# Mutating a minibinder against Ferredoxin-2

Target, Ferredoxin-2: MTYVVTDNCIACKYTDCVEVCPVDCFYEGENTLVIHPDECIDCGVCEPECPADAIRPDTEPGMEDWVEFNRTYASQWPVITIKKDPMPDHKKYDGETGKREKYFSPNPGTGD

Starting binder, 66 residues: AYRERKERKLSELAEEFKEEMIKKLEKKPKKGNSPKKKRALKRLKKMSKATLRAKMARFLRAKLKW

In silico complex, binder last:
Amino acid sequence: MTYVVTDNCIACKYTDCVEVCPVDCFYEGENTLVIHPDECIDCGVCEPECPADAIRPDTEPGMEDWVEFNRTYASQWPVITIKKDPMPDHKKYDGETGKREKYFSPNPGTGD
Amino acid sequence: AYRERKERKLSELAEEFKEEMIKKLEKKPKKGNSPKKKRALKRLKKMSKATLRAKMARFLRAKLKW
């Protein structure tokens, strides 16, 4: 059981969530975040922190693909524990759907 | 008094949830003796009530449906 970062984070990357994680299981991509599913303790503390509602429990219907998306990149990207400014154009992309197909970058972020 | 009672409930609930989080983290697979797991446990055990409550405020208010 885990939480996962989903489509709403892409191109926004608000990062409010990272500072409340007790186990520091967030990893930073160039334009999104992921949660390492095997490090997550399923506490749910991060979910209400996200202004874009990008963080969902893996028990929601249709989350299986997002769980594997998060697992794939959590092993490649640097850890992030300190809140950063959002992506420059976050307001333009906040609320848009289908961002994984349009805008997702597989490149790592800078992390801490 | 009403606000003070809410703050005391939040602190009590945060403490209970801290213990739950420690138990969940301790039960994670111990393969490879993860240094990250060890650091997380130390931080969680040392975390003050005030820090924990501040980090969890939104989450706890949602659980209490406030």

The target site lay mostly in loops. Its V20, P22, V23, I41, C43, V45 and P48 offered nonpolar surface, among acidic residues such as D24, E39 and E49 and backbone groups available for hydrogen bonds. The binder met this site with three helices and a loop.

All structures and binding effects described here were predicted by computation, and none was measured. Each design was made from the baseline, meaning the best design so far, and its mutations were kept only if it outranked that baseline. Residues belong to the binder unless marked as the target's.

## 1. K24->R + K49->R + M56->Y

In helix 1, K24 touched target I41 and hydrogen-bonded to the backbone of target D42. In helix 3, M56 rested on target V45, while K49 had no lasting contact.

The design ranked higher and became the baseline. R24 bonded to the backbones of both target I41 and D42. Y56 kept target V45 and added packing and a backbone hydrogen bond at target V20, while R49 stayed unengaged. Elsewhere, L44 reached target P22 and K55 lost its bond to target E19. Arginine's branched donor group and tyrosine's hydroxyl-bearing ring may both have helped.

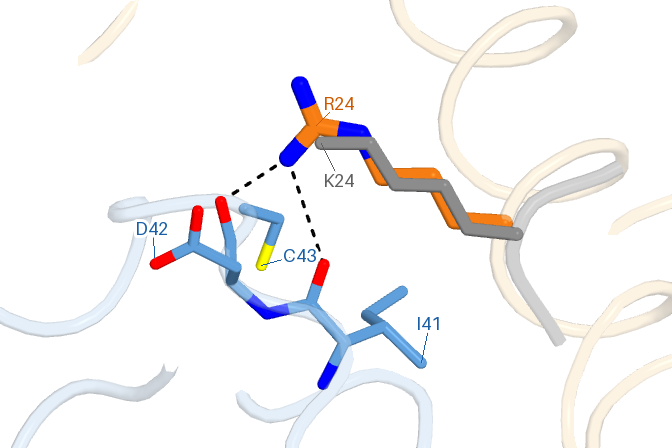
K24->R beside target I41, D42 and C43, with the old side chain gray, the new one orange and target residues blue. Each close-up shows one of several predicted models, with close polar atoms joined by dashes; some don't hold up in repeat predictions, and the text doesn't count them.

## 2. L44->K + R58->A + F59->R

L44, in helix 2, touched target P22. In helix 3, R58 lay against target P48 and formed a salt bridge with target E49, and F59 covered target G44 and V45.

The model found binding far less likely and could not place the binder reliably. Putting charges against nonpolar surface while removing a salt bridge was the probable cost.

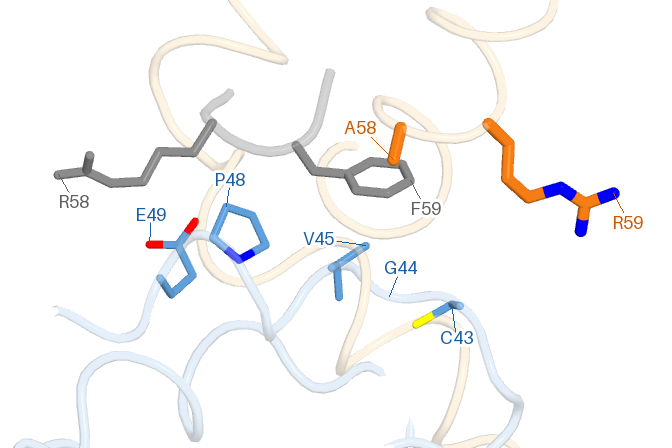
F59->R and R58->A overlaid on the earlier pose, near target G44, V45, P48 and E49.

## 3. K42->R + Y56->G + F59->Y

K42, in helix 2, had no stable partner. Y56 spanned target V20 and V45, and F59 lay on target G44 and V45.

This design ranked far lower, with no dependable binding geometry. Glycine was a plausible culprit, since it removes the side chain and tends to destabilize helices.

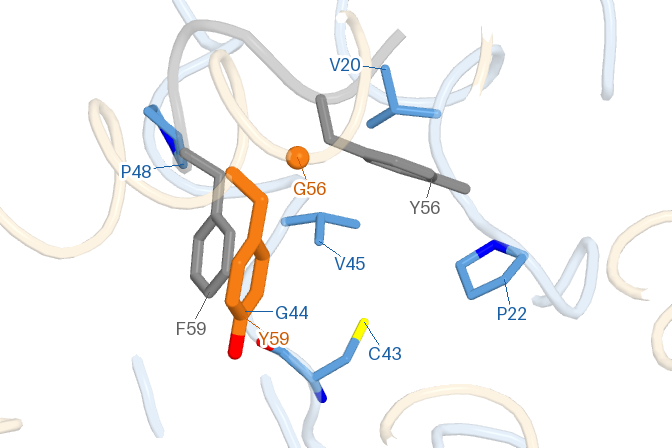
F59->Y and Y56->G overlaid on the earlier pose, near target V20, G44 and V45.

## 4. R24->M + K28->V + K36->Y

R24 bonded to the target backbone at I41 and D42, and the loop residue K28 did so at target D38 and C40. K36, in helix 2, hydrogen-bonded to target D24 and Y27 and paired with target E39.

Predicted affinity decreased sharply, and the placement was uncertain. Losing these positively charged donors probably suited the acidic site poorly.

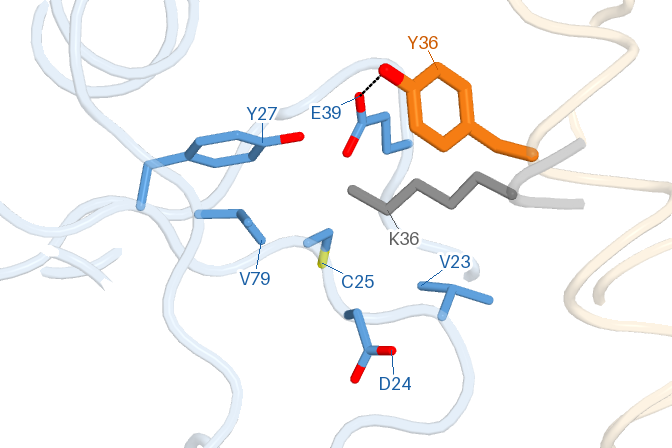
K36->Y near target D24, Y27 and E39.

## 5. R24->K + K55->E + R58->V

R24 held the backbone of target I41 and D42, K55 in helix 3 touched target V20, and R58 paired with target E49.

The design was predicted to bind more weakly. K24 lost the bond to target I41, E55 only grazed target E19 and V20, and V58 touched target P48 and E49 without a salt bridge. Poorer charge complementarity was a likely contributor.

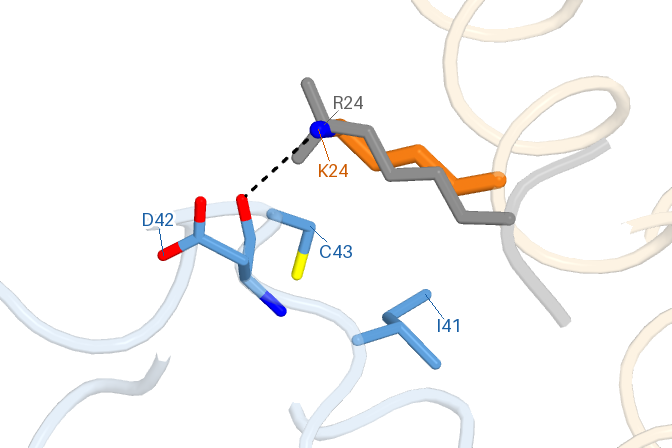
R24->K beside target I41, D42 and C43.

## 6. K28->H + K55->H + R58->M

K28 bonded to the backbone of target D38 and C40, K55 touched target V20, and R58 met target P48 and E49.

The variant ranked far lower, and its position was unresolved. Histidine is shorter than lysine and mostly neutral, so all three mutations probably reduced attraction to the acidic surface.

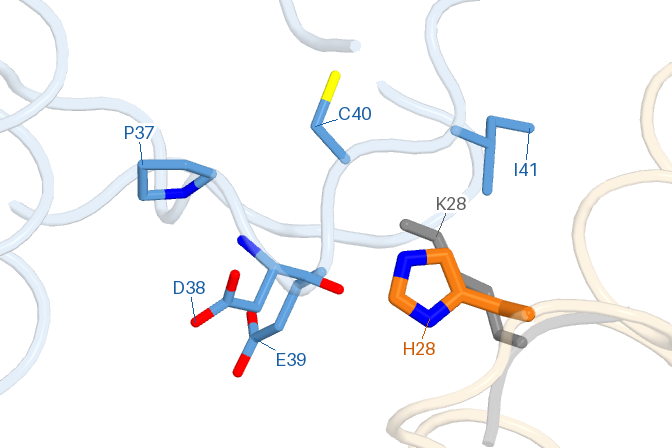
K28->H overlaid on the earlier pose, near target D38, C40 and I41.

## 7. F17->M + M21->F + A40->T

In helix 1, F17 touched target C43 and V45, and M21 touched target P22, I41 and C43. A40, in helix 2, sat against target V23.

Predicted affinity increased, making this the baseline. F21 covered target P22, I41, C43 and V45, M17 merely brushed target V45, and T40 stayed on target V23. K55 regained its bond to target E19, while L25 left target I41. An aromatic ring may fill this patch better from position 21, though that mutation was not tested alone.

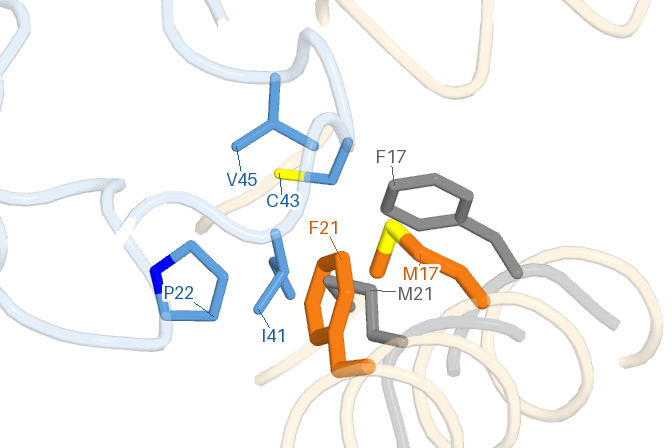
M21->F and F17->M near target P22, I41, C43 and V45.

## 8. L10->M + F59->Y + A62->M

F59 lay on target G44 and V45. Neither L10 in helix 1 nor A62 in helix 3 had a persistent contact.

The modelled interface improved, and all three mutations entered the baseline. Y59 kept the old ring's contacts, M62 reached target P48, and M10 remained unengaged. Methionine's longer nonpolar reach plausibly helped. Y59 being acceptable here also strengthened the suspicion against G56 in design 3.

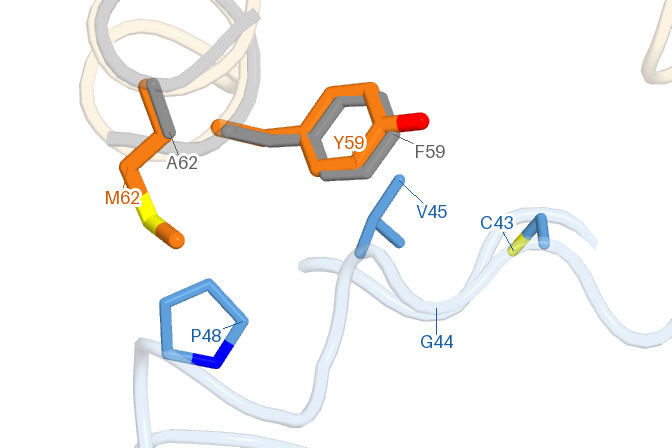
F59->Y and A62->M near target G44, V45 and P48.

## 9. L25->A + R43->P + Y56->E

L25, in helix 1, touched target V23. R43, in helix 2, bonded to the backbone of target P22 and paired with target D24. Y56 covered target V20 and V45.

Binding became far less likely by the model, which gave no reliable arrangement. Proline may have disrupted the helix, and glutamate would have put charge on a nonpolar patch.

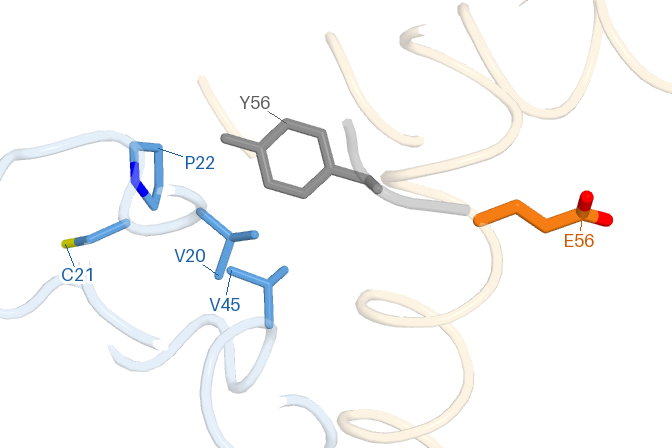
Y56->E overlaid on the earlier pose, near target V20 and V45.

## 10. L25->I + Y56->N + R58->L

L25 met target V23, Y56 met target V20 and V45, and R58 paired with target E49.

The design ranked far lower and lacked a trustworthy placement. Asparagine probably could not replace the ring's broad surface, and leucine cannot form a salt bridge.

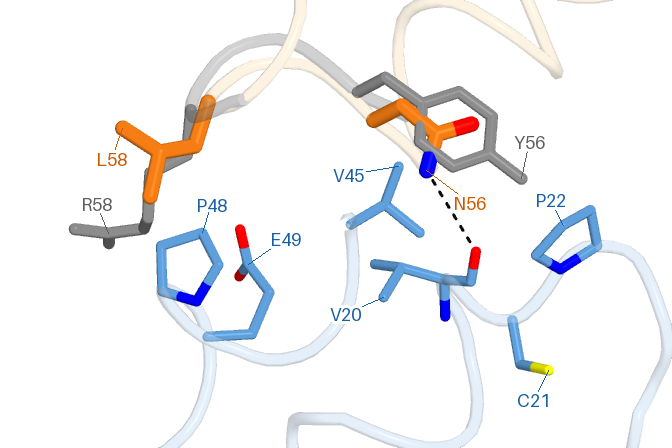
Y56->N and R58->L near target V20, V45, P48 and E49.

## 11. F21->V + T40->A + M62->Y

F21 covered target P22, I41, C43 and V45. T40 touched target V23, and M62 touched target P48.

The modelled interface deteriorated greatly. A40 and Y62 kept those partners, but V21 lost target C43 and V45, suggesting that valine was too small. K28 and L44 also lost contacts.

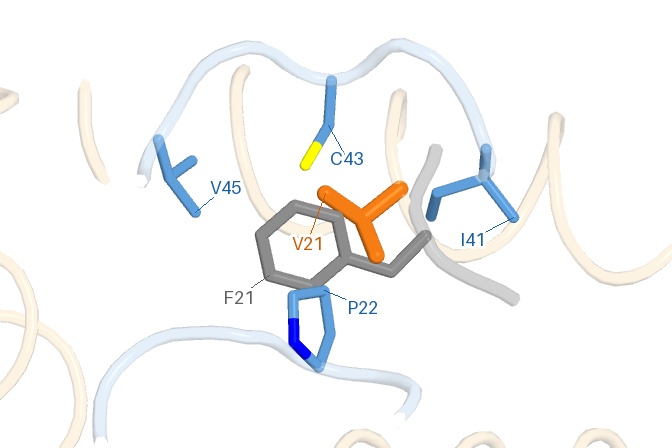
F21->V near target P22, I41, C43 and V45.

## 12. K28->L + K36->F + R43->N

All three original residues hydrogen-bonded to the target backbone. K36 also paired with target E39, and R43 with target D24.

Much weaker binding was predicted. L28 touched target I41 and F36 touched target V23 and D24, while N43 had no stable partner. Their hydrogen bonds and salt bridges were gone, and nonpolar contact apparently could not compensate.

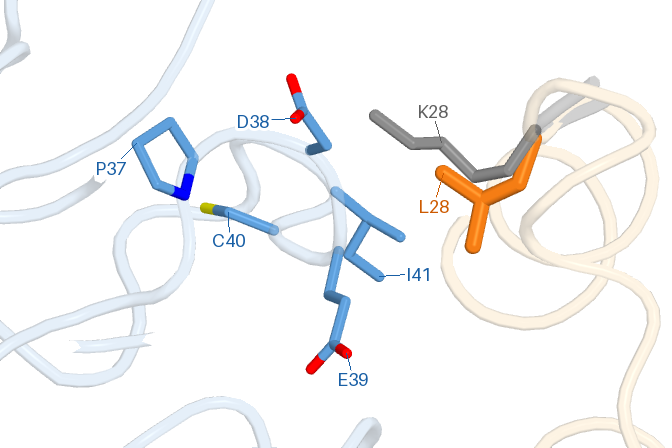
K28->L near target D38, C40 and I41.

## 13. R43->Q + L44->Q + Y56->F

R43 engaged target P22 and D24, L44 rested on target P22, and Y56 bonded to the backbone of target V20.

The variant ranked far lower, with its geometry in doubt. Losing a charge, a nonpolar contact and a hydroxyl could each have mattered.

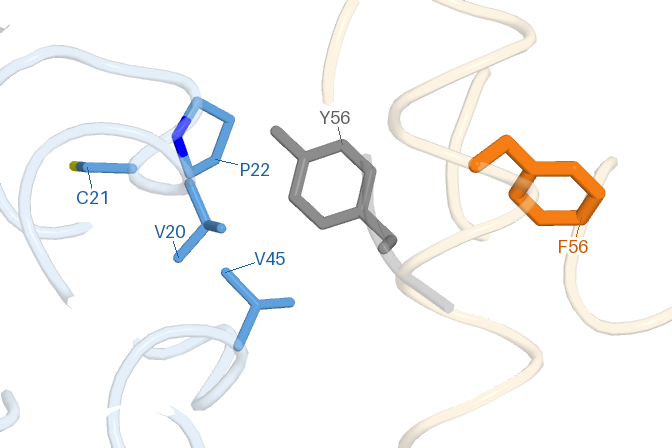
Y56->F overlaid on the earlier pose, near target V20 and V45.

## 14. K9->A + F21->I + R58->K

K9, in helix 1, had no regular partner. F21 covered target P22, I41, C43 and V45, and R58 paired with target E49.

Predicted affinity decreased steeply. A9 stayed unengaged, I21 missed target C43 and V45, and K58 kept its packing without the salt bridge. T40 and L44 lost their contacts too. As in design 11, a smaller residue at 21 seemed to underfill the patch.

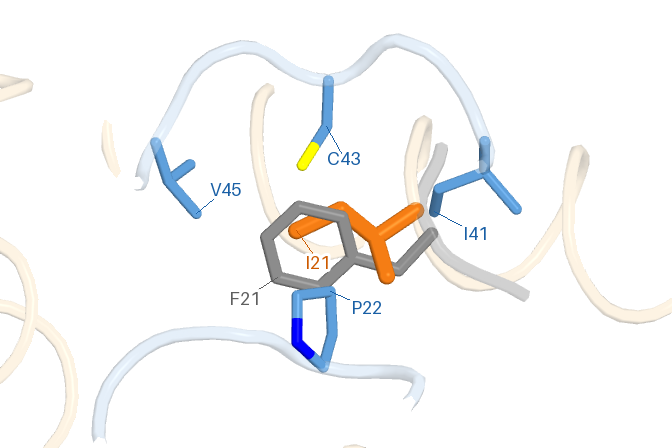
F21->I near target P22, I41, C43 and V45.

## 15. R24->K + K28->R + R58->M

R24 bonded to target I41 and D42, K28 bonded to target D38 and C40, and R58 paired with target E49.

This design ranked far lower. R28 preserved the backbone bonds, but K24 lost the one to target I41, and M58 kept only packing. Those losses may explain the direction of the change, though hardly its size.

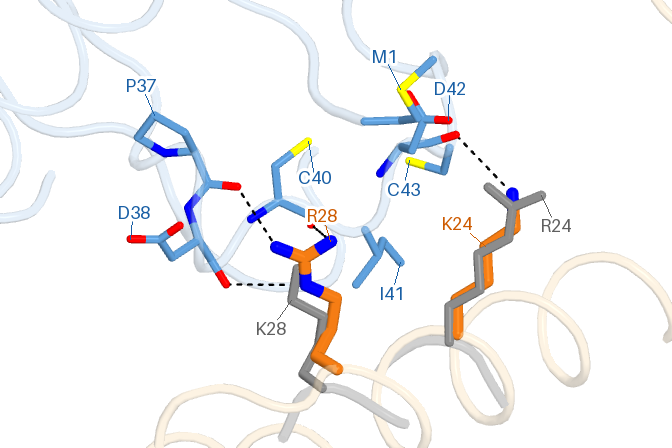
K28->R and R24->K near target D38, C40, I41 and D42.

## 16. F21->L + L25->F + Y56->E

F21 lay across the patch around target C43, L25 touched target V23, and Y56 covered target V20 and V45.

By the model, binding was far less likely, and no clear placement emerged. Removing both interface rings probably cost more than a ring at 25 could return.

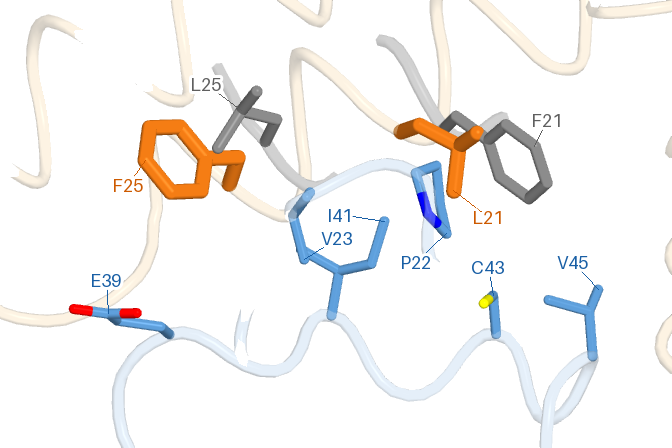
F21->L and L25->F near target P22, V23, I41 and C43.

## 17. L25->I + L44->T + R58->K

L25 and L44 touched target V23 and P22 respectively, and R58 paired with target E49.

The variant ranked far lower and could not be positioned with confidence. Isoleucine and threonine branch near the backbone and may have suited the helices less well, while lysine may again have missed the salt bridge.

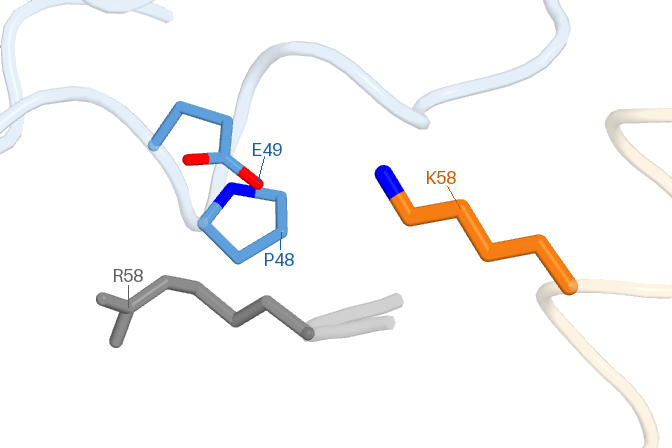
R58->K overlaid on the earlier pose, near target P48 and E49.

## 18. R24->L + R43->H + Y56->G

R24 bonded to target I41 and D42, R43 to target P22 and D24, and Y56 to target V20.

The design was predicted to bind much more weakly, in no well-defined orientation. It probably lost hydrogen-bonding anchors from all three helices at once.

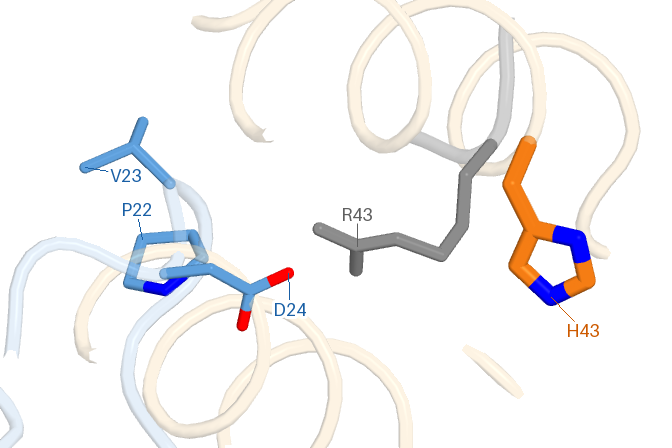
R43->H overlaid on the earlier pose, near target P22, V23 and D24.

## 19. M17->Q + R24->L + Y59->P

M17 brushed target V45, R24 bonded to target I41 and D42, and Y59 covered target G44 and V45.

The modelled interface deteriorated severely, and the binder shifted. Q17 and P59 had no lasting contacts, while L24 touched target I41 and C43 without hydrogen bonds. K28, K55 and M62 also lost interactions. Proline may have distorted helix 3, compounding the loss of arginine.

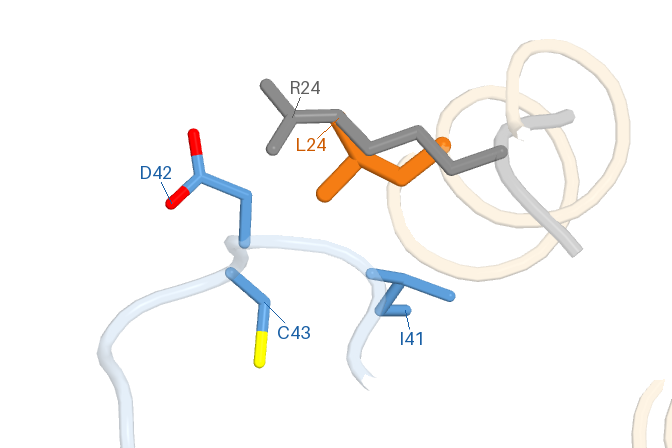
R24->L beside target I41, D42 and C43.

## The final design and what the target wants

Design 8 was the best overall and ranked far above the start, with a confidently predicted interface. It carried L10->M + F17->M + M21->F + K24->R + A40->T + K49->R + M56->Y + F59->Y + A62->M.

Final sequence: AYRERKERKMSELAEEMKEEFIKRLEKKPKKGNSPKKKRTLKRLKKMSRATLRAKYARYLRMKLKW

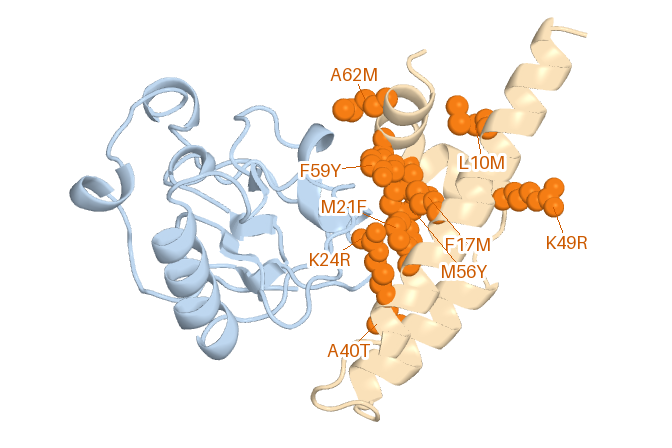
The final complex, with the target pale blue, the binder pale orange and side chains that differ from the start as orange spheres.

Because mutations always came in groups, the preferences at single positions remain inferences. The predictions favored broad coverage of the nonpolar surface by aromatic rings: F21 on target P22, I41, C43 and V45, Y56 on target V20 and V45, and tyrosine or phenylalanine at 59 on target G44 and V45. L25 and T40 added packing on target V23, L44 on target P22, and M62 on target P48.

Around that core, the predictions favored long, positively charged hydrogen-bond donors. R24, K28 and K55 engaged the target backbone, while K36, R43 and R58 paired with target D24 (R43), E39 (K36) and E49 (R58). Shape seemed to matter along with charge, since only arginine formed the salt bridge from position 58. The predictions disfavored designs that shrank the rings, put charges on the nonpolar patches, stripped away the charged donors, or placed proline or glycine at helical interface positions.